The target is a bacterial DUF3892 domain-containing protein: MSEHQVLCINKSNRQSAHERITHIGGKNPDGASWKLTQQDAISGIESGKWKFYVNAGGHSVWVIVAVSASGNKYLKTQNDGEQPNNLLSLPECA

The starting binder is an antibody Fv: VH: QVELVQSGAEVKKPGESLKISCKGSGYTRTDYSDGWVRQAPGKGLEWMGEIYPNFDIPEYSPSFQGQVTISADKSISTAYLQWSSLKASDTAMYYCARRPFIAMDRYYWGQGTLVTVSS VL: DIALTQPASVSGSPGQSITISCTGTSSDVGNRDYFSWYQQHPGKAPKLMIYSDSKRPSGVSNRFSGSKSGNTASLTISGLQAEDEADYYCSSRSGADSPMVFGGGTKLTVL

Structure prediction before any mutation:
């Protein structure tokens, strides 16, 4: 299982927890950028291909798949409430 | 930095088996995906499939499912493409391509292995 | 399963700009950022020119640019030069668990 740091996200203008993040992104060890839709990131987590984490203040926090009250899957960190606030604090992906 | 070196050209007869290799270097991590691409003489590029060595489970394009075996040995950073019984229509250039980590379309390419199958 | 359609050939004169199109059969390709473009000179391995719809690898001239609208990706080559004469392939996938697919290729002729 490979571990990847999320360095950036892309946002929508919607407020529902499952809709606010459209993409996550980071850098490969070779320096090239990567970017995934939230859907593909969830698919990789659930299939066991990847784990994602956010590094804030020297601490790594895992990204997990959550389910909204309406039954929609989305990404948040393990220490978030319902809203994916740790991810939302990241800069926009280019 | 990433460098992929493929095994040498092969001249084979129909019905023979073959296993060609693609070895990576300049990269110490093992979380990558290795794919194989066929190009018949004068034809376009065809994606055959790929393997993520950490899963040891290949994924094939539909037209190649059951036609070849894709495998890997992550301890030596090497992927393999194997035929149990070659056909003349398998004559082609075969490229390996590696994407490190989660880059879904950022591949590094090997130099190619020419496989010629003729009676 | 998806298919990518490219024109069989395009041509241009030195100094002009040309655009090669690549259209997918499914909205899944447009909803992702996995369009790539490869240049292949005769007898050579394909060279990655564009990945993630619009990103250039190190060492690729800024005369090459990629874009996407809907299910259609475009490779634009500005300031066309004789050395740009080659075959060009697009590729994409409909998701992280789907295989890569190549377009049929476009022969670029510089007149």
């Amino acid at each position: 299982m490979s571990e990847h740091q999320v360095l950036c996200i892309n946002k929508s203008n919607r407020q529902s927890a499952h809709e606010r993040i459209t993409h996550i992104g980071g850098k490969n060890p070779d320096g090239a950028s990567w970017k995934l839709t939230q859907q593909d990131a969830i698919s990789g987590i659930e299939s066991g291909k990847w784990k994602f984490y956010v590094n804030a203040g020297g601490h790594s926090v895992w990204v997990i798949v959550a389910v909204s009250a309406s039954g929609n899957k989305y990404l948040k960190t393990q220490n978030d409430g319902e809203q994916p606030n740790n991810l939302l604090s990241l800069p926009e992906c280019a | 930095q990433v460098e992929l070196v493929q095994s040498g050209a092969e001249v084979k007869k129909p019905g023979e088996s073959l296993k060609i290799s693609c070895k990576g270097s300049g990269y110490t991590r093992t979380d990558y995906s290795d794919g194989w691409v066929r190009q018949a003489p004068g034809k376009g590029l065809e994606w055959m499939g790929e393997i993520y060595p950490n899963f040891d489970i290949p994924e094939y394009s539909p037209s190649f499912q059951g036609q070849v075996t894709i495998s890997a040995d992550k301890s030596i950073s090497t992927a393999y493409l194997q035929w149990s019984s070659l056909k003349a229509s398998d004559t082609a250039m075969y490229y390996c391509a590696r994407r490190p980590f989660i880059a879904m379309d950022r591949y590094y390419w090997g130099q190619g292995t020419l496989v010629t199958v003729s009676s | 399963d998806i298919a990518l359609t490219q024109p069989a050939s395009v041509s241009g004169s030195p100094g002009q700009s040309i655009t090669i199109s690549c259209t997918g059969t499914s909205s899944d390709v447009g909803n992702r950022d996995y369009f790539s473009w490869y240049q292949q000179h005769p007898g050579k391995a394909p060279k990655l020119m564009i990945y993630s719809d619009s990103k250039r690898p190190s060492g690729v001239s800024n005369r090459f640019s990629g874009s996407k609208s809907g299910n259609t990706a475009s490779l634009t080559i500005s300031g066309l030069q004789a050395e740009d004469e080659a075959d060009y392939y697009c590729s994409s996938r409909s998701g992280a668990d789907s295989p890569m697919v190549f377009g049929g290729g476009t022969k670029l002729t510089v007149l």

The site spans strand residues (H4, N28, W34, L36, F52), loop residues (S2, P29, D30, K49, W50) and a helical stretch bearing D40 and S43. Binder residues are marked HC (heavy chain) or LC (light chain), unmarked residues are the target's, and numbering is sequential along each chain. All structures and binding effects are computed rather than measured.

If LC Y34->R is made, binding is predicted to be far poorer than that of the starting design. The CDR-L1 tyrosine lies against D40 and hydrogen-bonds to it, whereas the arginine variant has no reliable modelled pose. An opposite charge is apparently no substitute for the phenol beside this aspartate.

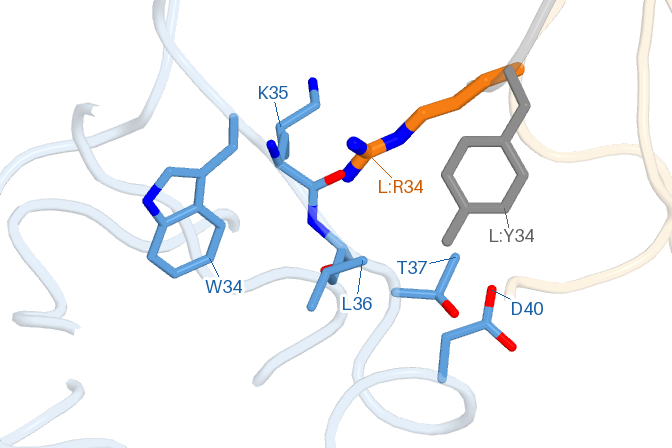
LC Y34->R is overlaid on the earlier pose near K35, L36 and D40, with the old side chain gray, the new one orange and target residues blue. Here and below, any dashes link polar atoms that lie close in one sampled model; the text follows the consensus of the predictions, so the two can differ.

The predicted interaction between the target and the HC I102->T variant suffers. The CDR-H3 isoleucine nestles among H4, W34, L36, W50 and F52; with threonine, the binder's placement is uncertain. A smaller, more polar side chain probably suits this largely hydrophobic pocket less well.

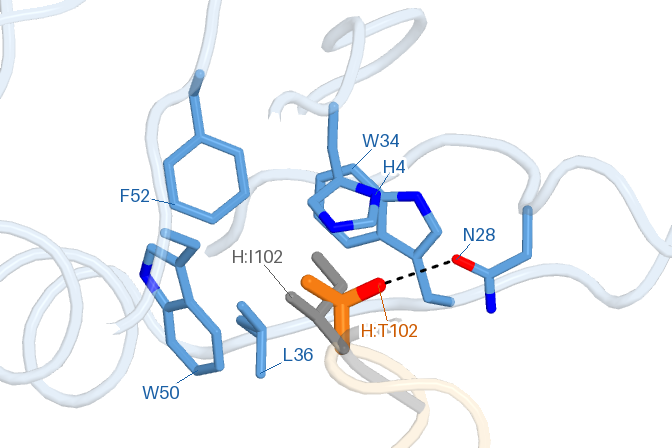
HC I102->T is shown with H4, W34, L36, W50 and F52.

For the HC I102->W variant, computed binding is weaker than that of the best design so far. No dependable pose shows what replaces the isoleucine's packing. Hydrophobicity alone seems insufficient, and the indole may be too bulky for the pocket.

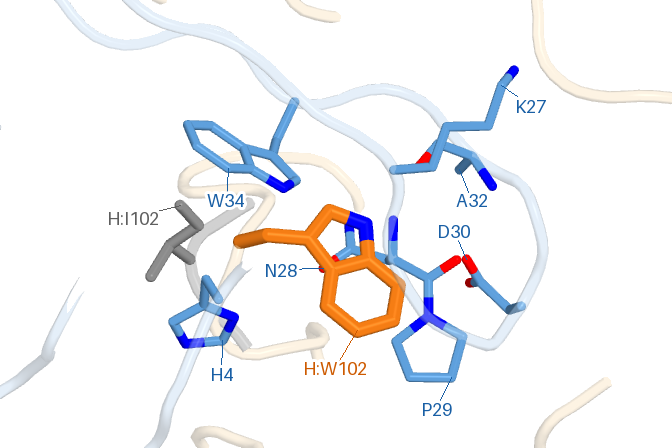
HC I102->W is overlaid on the earlier pose near H4, N28 and W34.

The LC R32->K variant is expected to bind less tightly. The CDR-L1 arginine forms a salt bridge with D40, but the lysine variant cannot be placed with confidence. Since the charge is retained, the guanidinium group's reach or hydrogen-bonding geometry may matter.

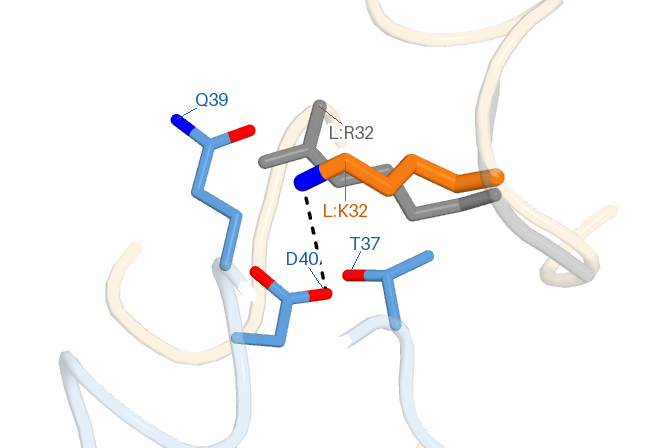
LC R32->K is shown with T37, Q39 and D40.

Modelling of HC I57->K gives greatly improved binding, and the replacement is carried forward. Neither residue at this CDR-H2 position touches the target steadily. Elsewhere, HC Y52 gains packing against K49, HC F101 meets D30, and HC I102 adds a backbone hydrogen bond to N28. The benefit may be indirect, through loop conformation or electrostatics, but the contacts do not establish how.

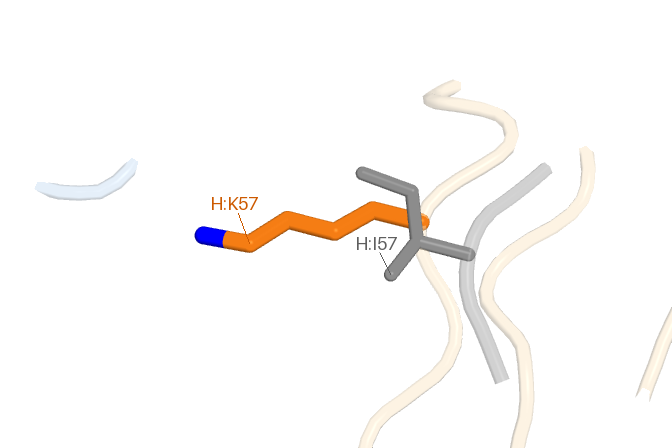
HC I57->K is shown with no target residue close enough to draw.

The predicted outcome of LC Y34->P is a large loss of target engagement. The tyrosine's hydrogen bond and packing at D40 give way to an unresolved binding mode. Proline lacks the phenol and may also distort the loop backbone.

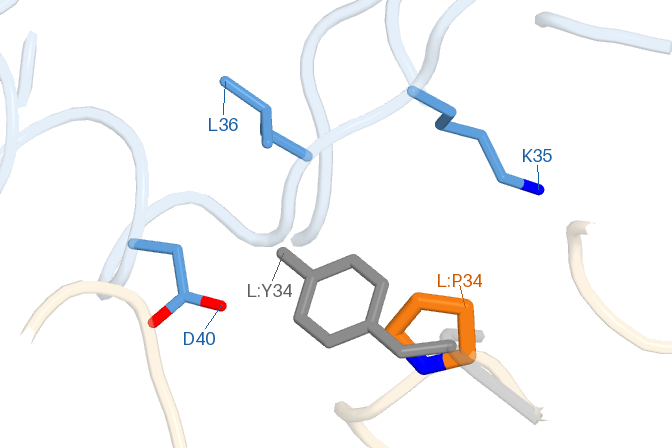
LC Y34->P is overlaid on the earlier pose near K35, L36 and D40.

If LC D33->Q is made, binding is expected to be much poorer. The CDR-L1 aspartate forms a salt bridge with K35, and the glutamine variant yields no trustworthy pose. A neutral amide cannot preserve that charge pairing, which plausibly explains the loss.

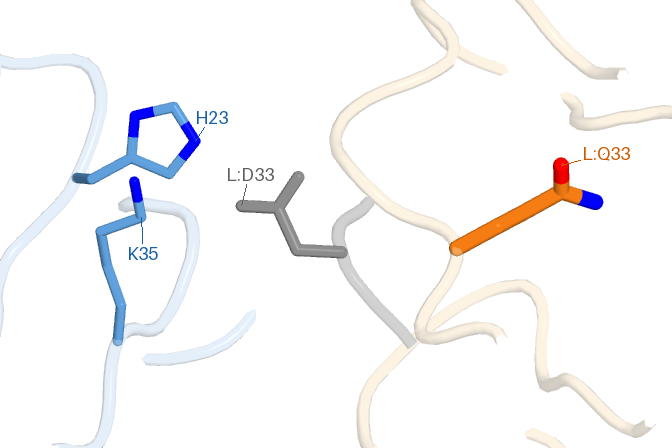
LC D33->Q is overlaid on the earlier pose near H23 and K35.

The modelled interaction of the LC D28->N variant with the target suffers. This CDR-L1 position has no persistent target contact before or after. Elsewhere, HC F101 leaves N28, P29 and D30 for K49 and W50, while HC P100 meets N28. The effect appears indirect, and the contacts leave its cause open.

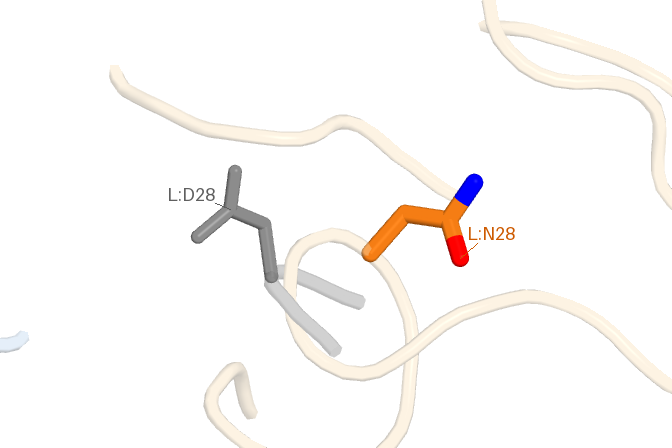
LC D28->N is shown with the old binder overlaid on the new pose and no target residue nearby.

For the LC Y34->W variant, predicted binding is weaker than that of the best design so far. Tryptophan rests against L36 and gives up the tyrosine's contacts with D40. HC Y52 gains a hydrogen bond to S2, while LC A96 loses a backbone hydrogen bond to K49. As with arginine and proline, the missing feature seems to be a phenol positioned for D40.

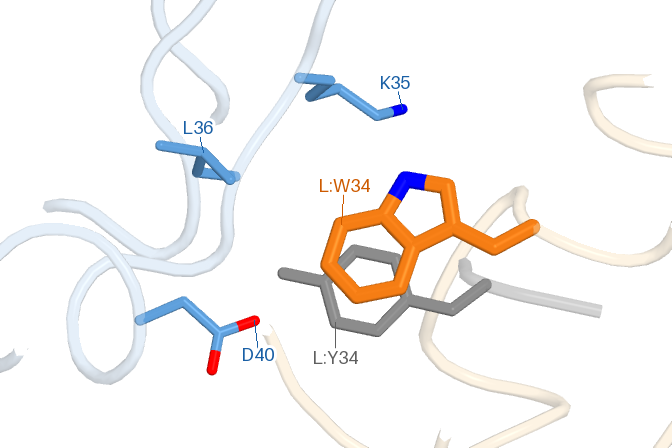
LC Y34->W is shown with K35, L36 and D40.

The HC D31->N variant is computed to bind far less tightly. The CDR-H1 aspartate lies against S2, whereas asparagine makes no lasting contact. CDR-H3 also loses the contacts of HC F101 with P29, HC I102 with N28 and HC M104 with L36. Because the two side chains are similar in size, the negative charge may help seat the binder.

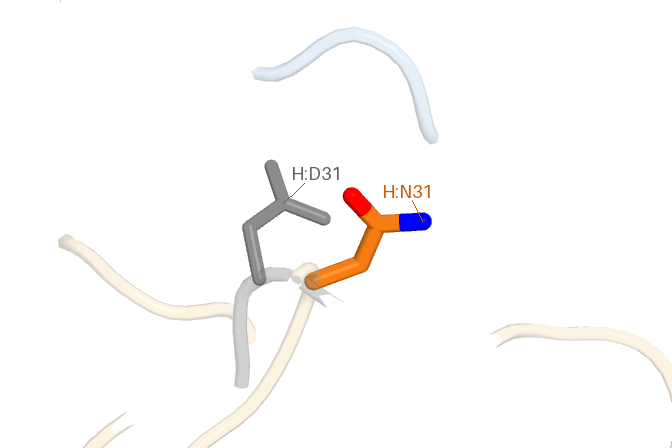
HC D31->N is shown with the old binder overlaid on the new pose and no target residue nearby.

Modelling of HC D31->Q gives impaired binding. Glutamine keeps the packing against S2 and adds a hydrogen bond to it, but HC F101 trades N28 and D30 for S2, and HC I102 loses its backbone bond to N28. Reaching S2 may soften the loss relative to asparagine, though neither amide matches the carboxylate.

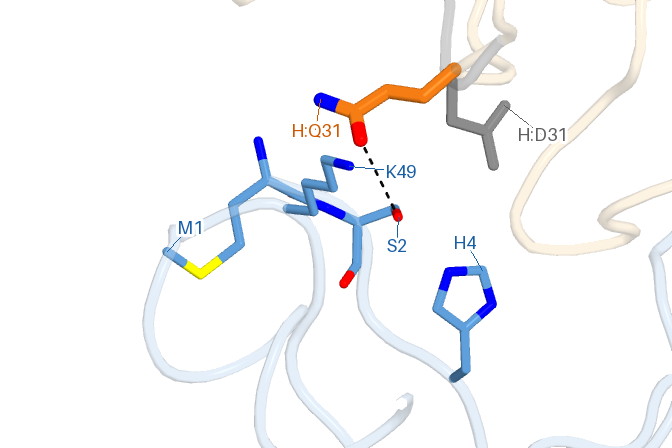
HC D31->Q is shown with M1, S2, H4 and K49.

The computed outcome of HC I102->Q is a large loss of engagement. Isoleucine occupies the pocket around W34, L36 and W50 and makes the backbone bond to N28; with glutamine, no convincing pose emerges. Burying a polar amide among these side chains is probably costly.

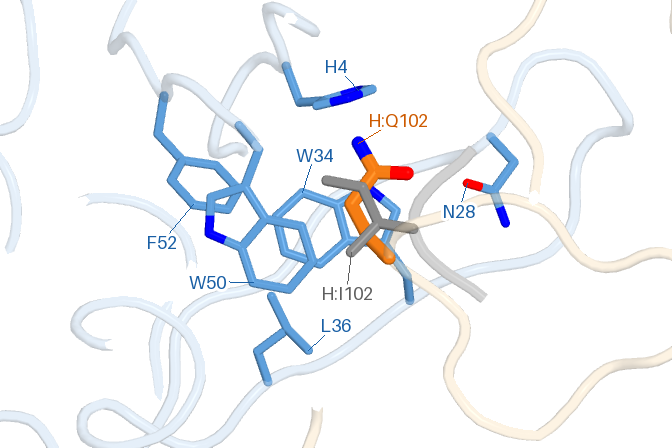
HC I102->Q is shown with H4, N28, W34, L36, W50 and F52.

If LC R32->W is made, binding is predicted to be far poorer. The salt bridge to D40 is no longer possible, and the variant's position on the target is uncertain. A bulky, neutral indole seems a poor partner for this carboxylate.

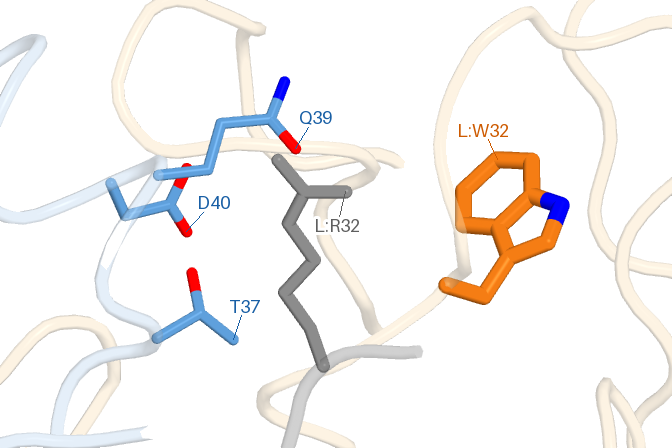
LC R32->W is overlaid on the earlier pose near T37, Q39 and D40.

The predicted interaction between the target and the HC F55->L variant benefits greatly, and this replacement is kept alongside HC I57->K. In CDR-H2, leucine lies against G48 and K49, as phenylalanine does. HC R29 gains hydrogen bonds to H4 and the E3 backbone, and HC D31 gains one to H4, although LC Y34 loses its packing against D40. The smaller side chain may let CDR-H1 settle against the target's N-terminal segment.

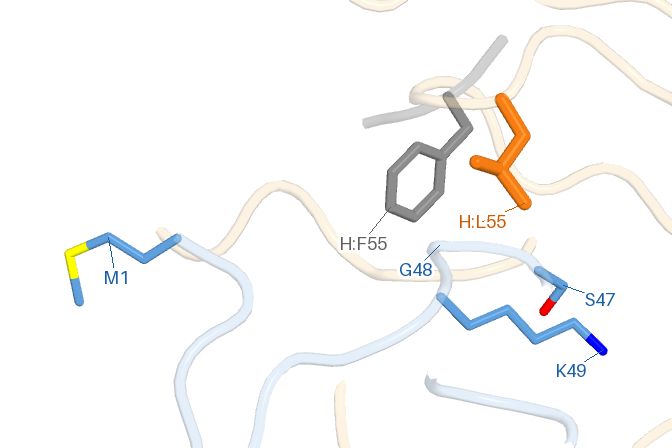
HC F55->L is shown with M1, S47, G48 and K49.

For the LC G95->Y variant, expected binding is far weaker than that of the best design so far. Both residues only graze D40 from CDR-L3, yet HC L55 loses contact with G48 and HC E59 loses its salt bridge to K49. The local contacts do not explain this; glycine's small size or backbone freedom may support the wider fit.

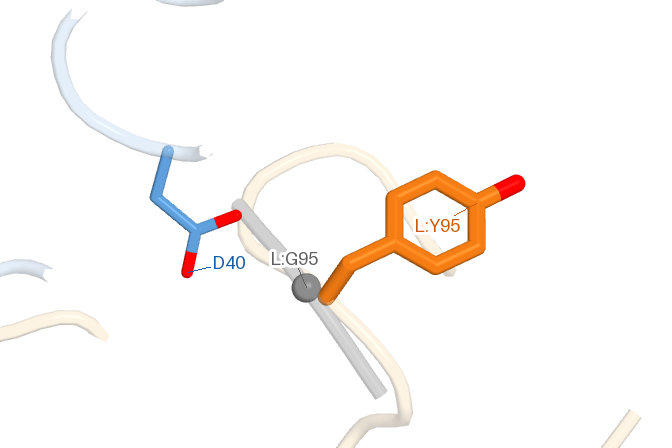
LC G95->Y is shown with D40.

The HC R29->F variant is predicted to bind less tightly. The CDR-H1 arginine hydrogen-bonds to H4 and the backbones of M1 and E3, while phenylalanine finds no stable partner. HC D31 loses S2 and H4, and HC L55 loses G48. New packing by HC F101 against K49 and W50, and by LC A96 against W50, apparently fails to compensate.

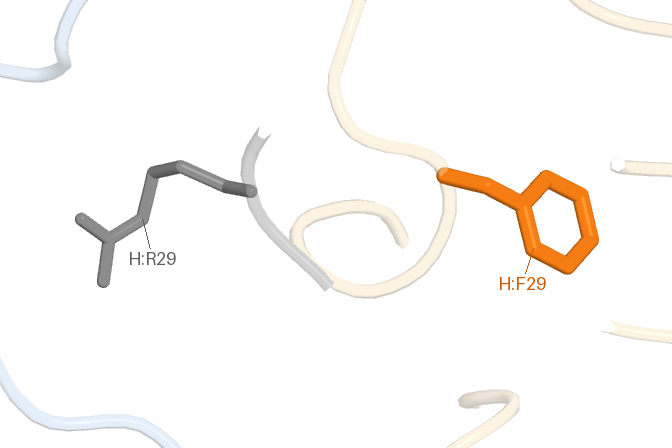
HC R29->F is shown with the old binder overlaid on the new pose and no target residue nearby.

Modelling of HC R29->W gives severely impaired binding. Tryptophan exchanges the arginine's hydrogen bonds for packing against P29, and the contacts of HC F101 with D30, HC I102 with N28 and HC M104 with L36 disappear. Both aromatic replacements suggest that this position needs a long, flexible hydrogen-bond donor.

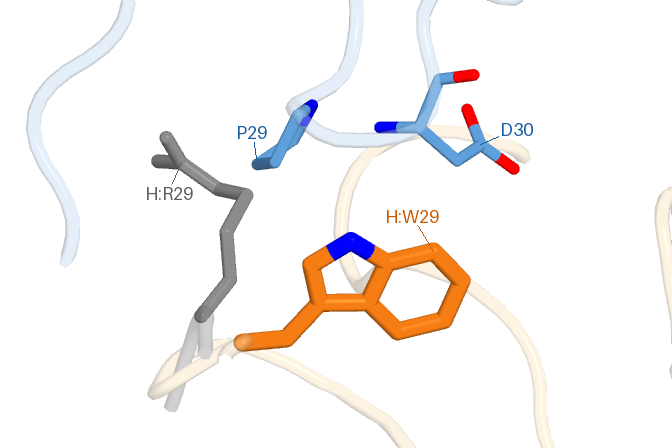
HC R29->W is shown near P29 and D30, with the old binder overlaid on the new pose.

The predicted outcome of LC R32->H is a large loss of engagement. Histidine hydrogen-bonds to D40 in place of the arginine's salt bridge. Together with the lysine and tryptophan variants, this suggests that positive charge matters most here and that arginine's shape adds to it.

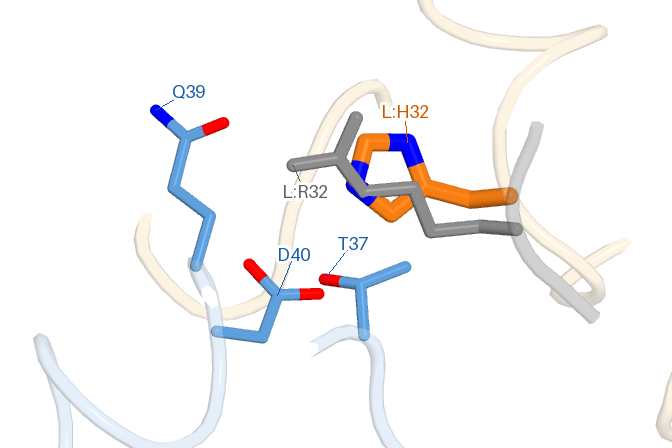
LC R32->H is shown with T37, Q39 and D40.

The best design overall is HC I57->K/HC F55->L, which has a confidently modelled interface and is predicted to bind far better than the start: VH: QVELVQSGAEVKKPGESLKISCKGSGYTRTDYSDGWVRQAPGKGLEWMGEIYPNLDKPEYSPSFQGQVTISADKSISTAYLQWSSLKASDTAMYYCARRPFIAMDRYYWGQGTLVTVSS VL: DIALTQPASVSGSPGQSITISCTGTSSDVGNRDYFSWYQQHPGKAPKLMIYSDSKRPSGVSNRFSGSKSGNTASLTISGLQAEDEADYYCSSRSGADSPMVFGGGTKLTVL

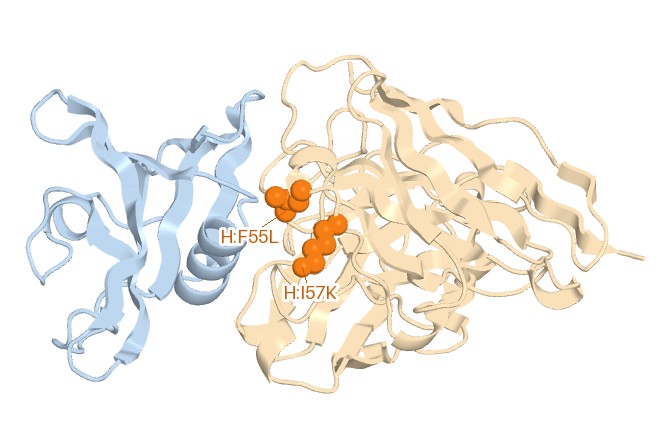
The whole final complex is shown with the target pale blue, the binder pale orange and the side chains that differ from the start as orange spheres.

The predictions favor a hydrophobic center surrounded by specific polar contacts. At the center, HC I102 supplies a medium-sized aliphatic side chain to the pocket of H4, W34, L36, W50 and F52, flanked by HC F101 and HC M104. At D40, they favor the arginine of LC R32 and the phenol of LC Y34, with an acidic LC D33 alongside, although its salt bridge to K35 is not seen in the final model. The target's N-terminal segment is best served by the hydrogen-bond donors of HC R29 and the carboxylate of HC D31. K49 pairs with HC E59 and LC D97, and D30 with HC R106, though no variant tests these binder positions.

In CDR-H2, the predictions prefer HC L55 to phenylalanine beside G48 and K49, and HC K57 to isoleucine despite its lack of steady contact. They argue against polar or oversized replacements for HC I102, aromatics for HC R29, LC R32 or LC G95, loss of the LC Y34 phenol, and neutral amides for HC D31, LC D28 or LC D33.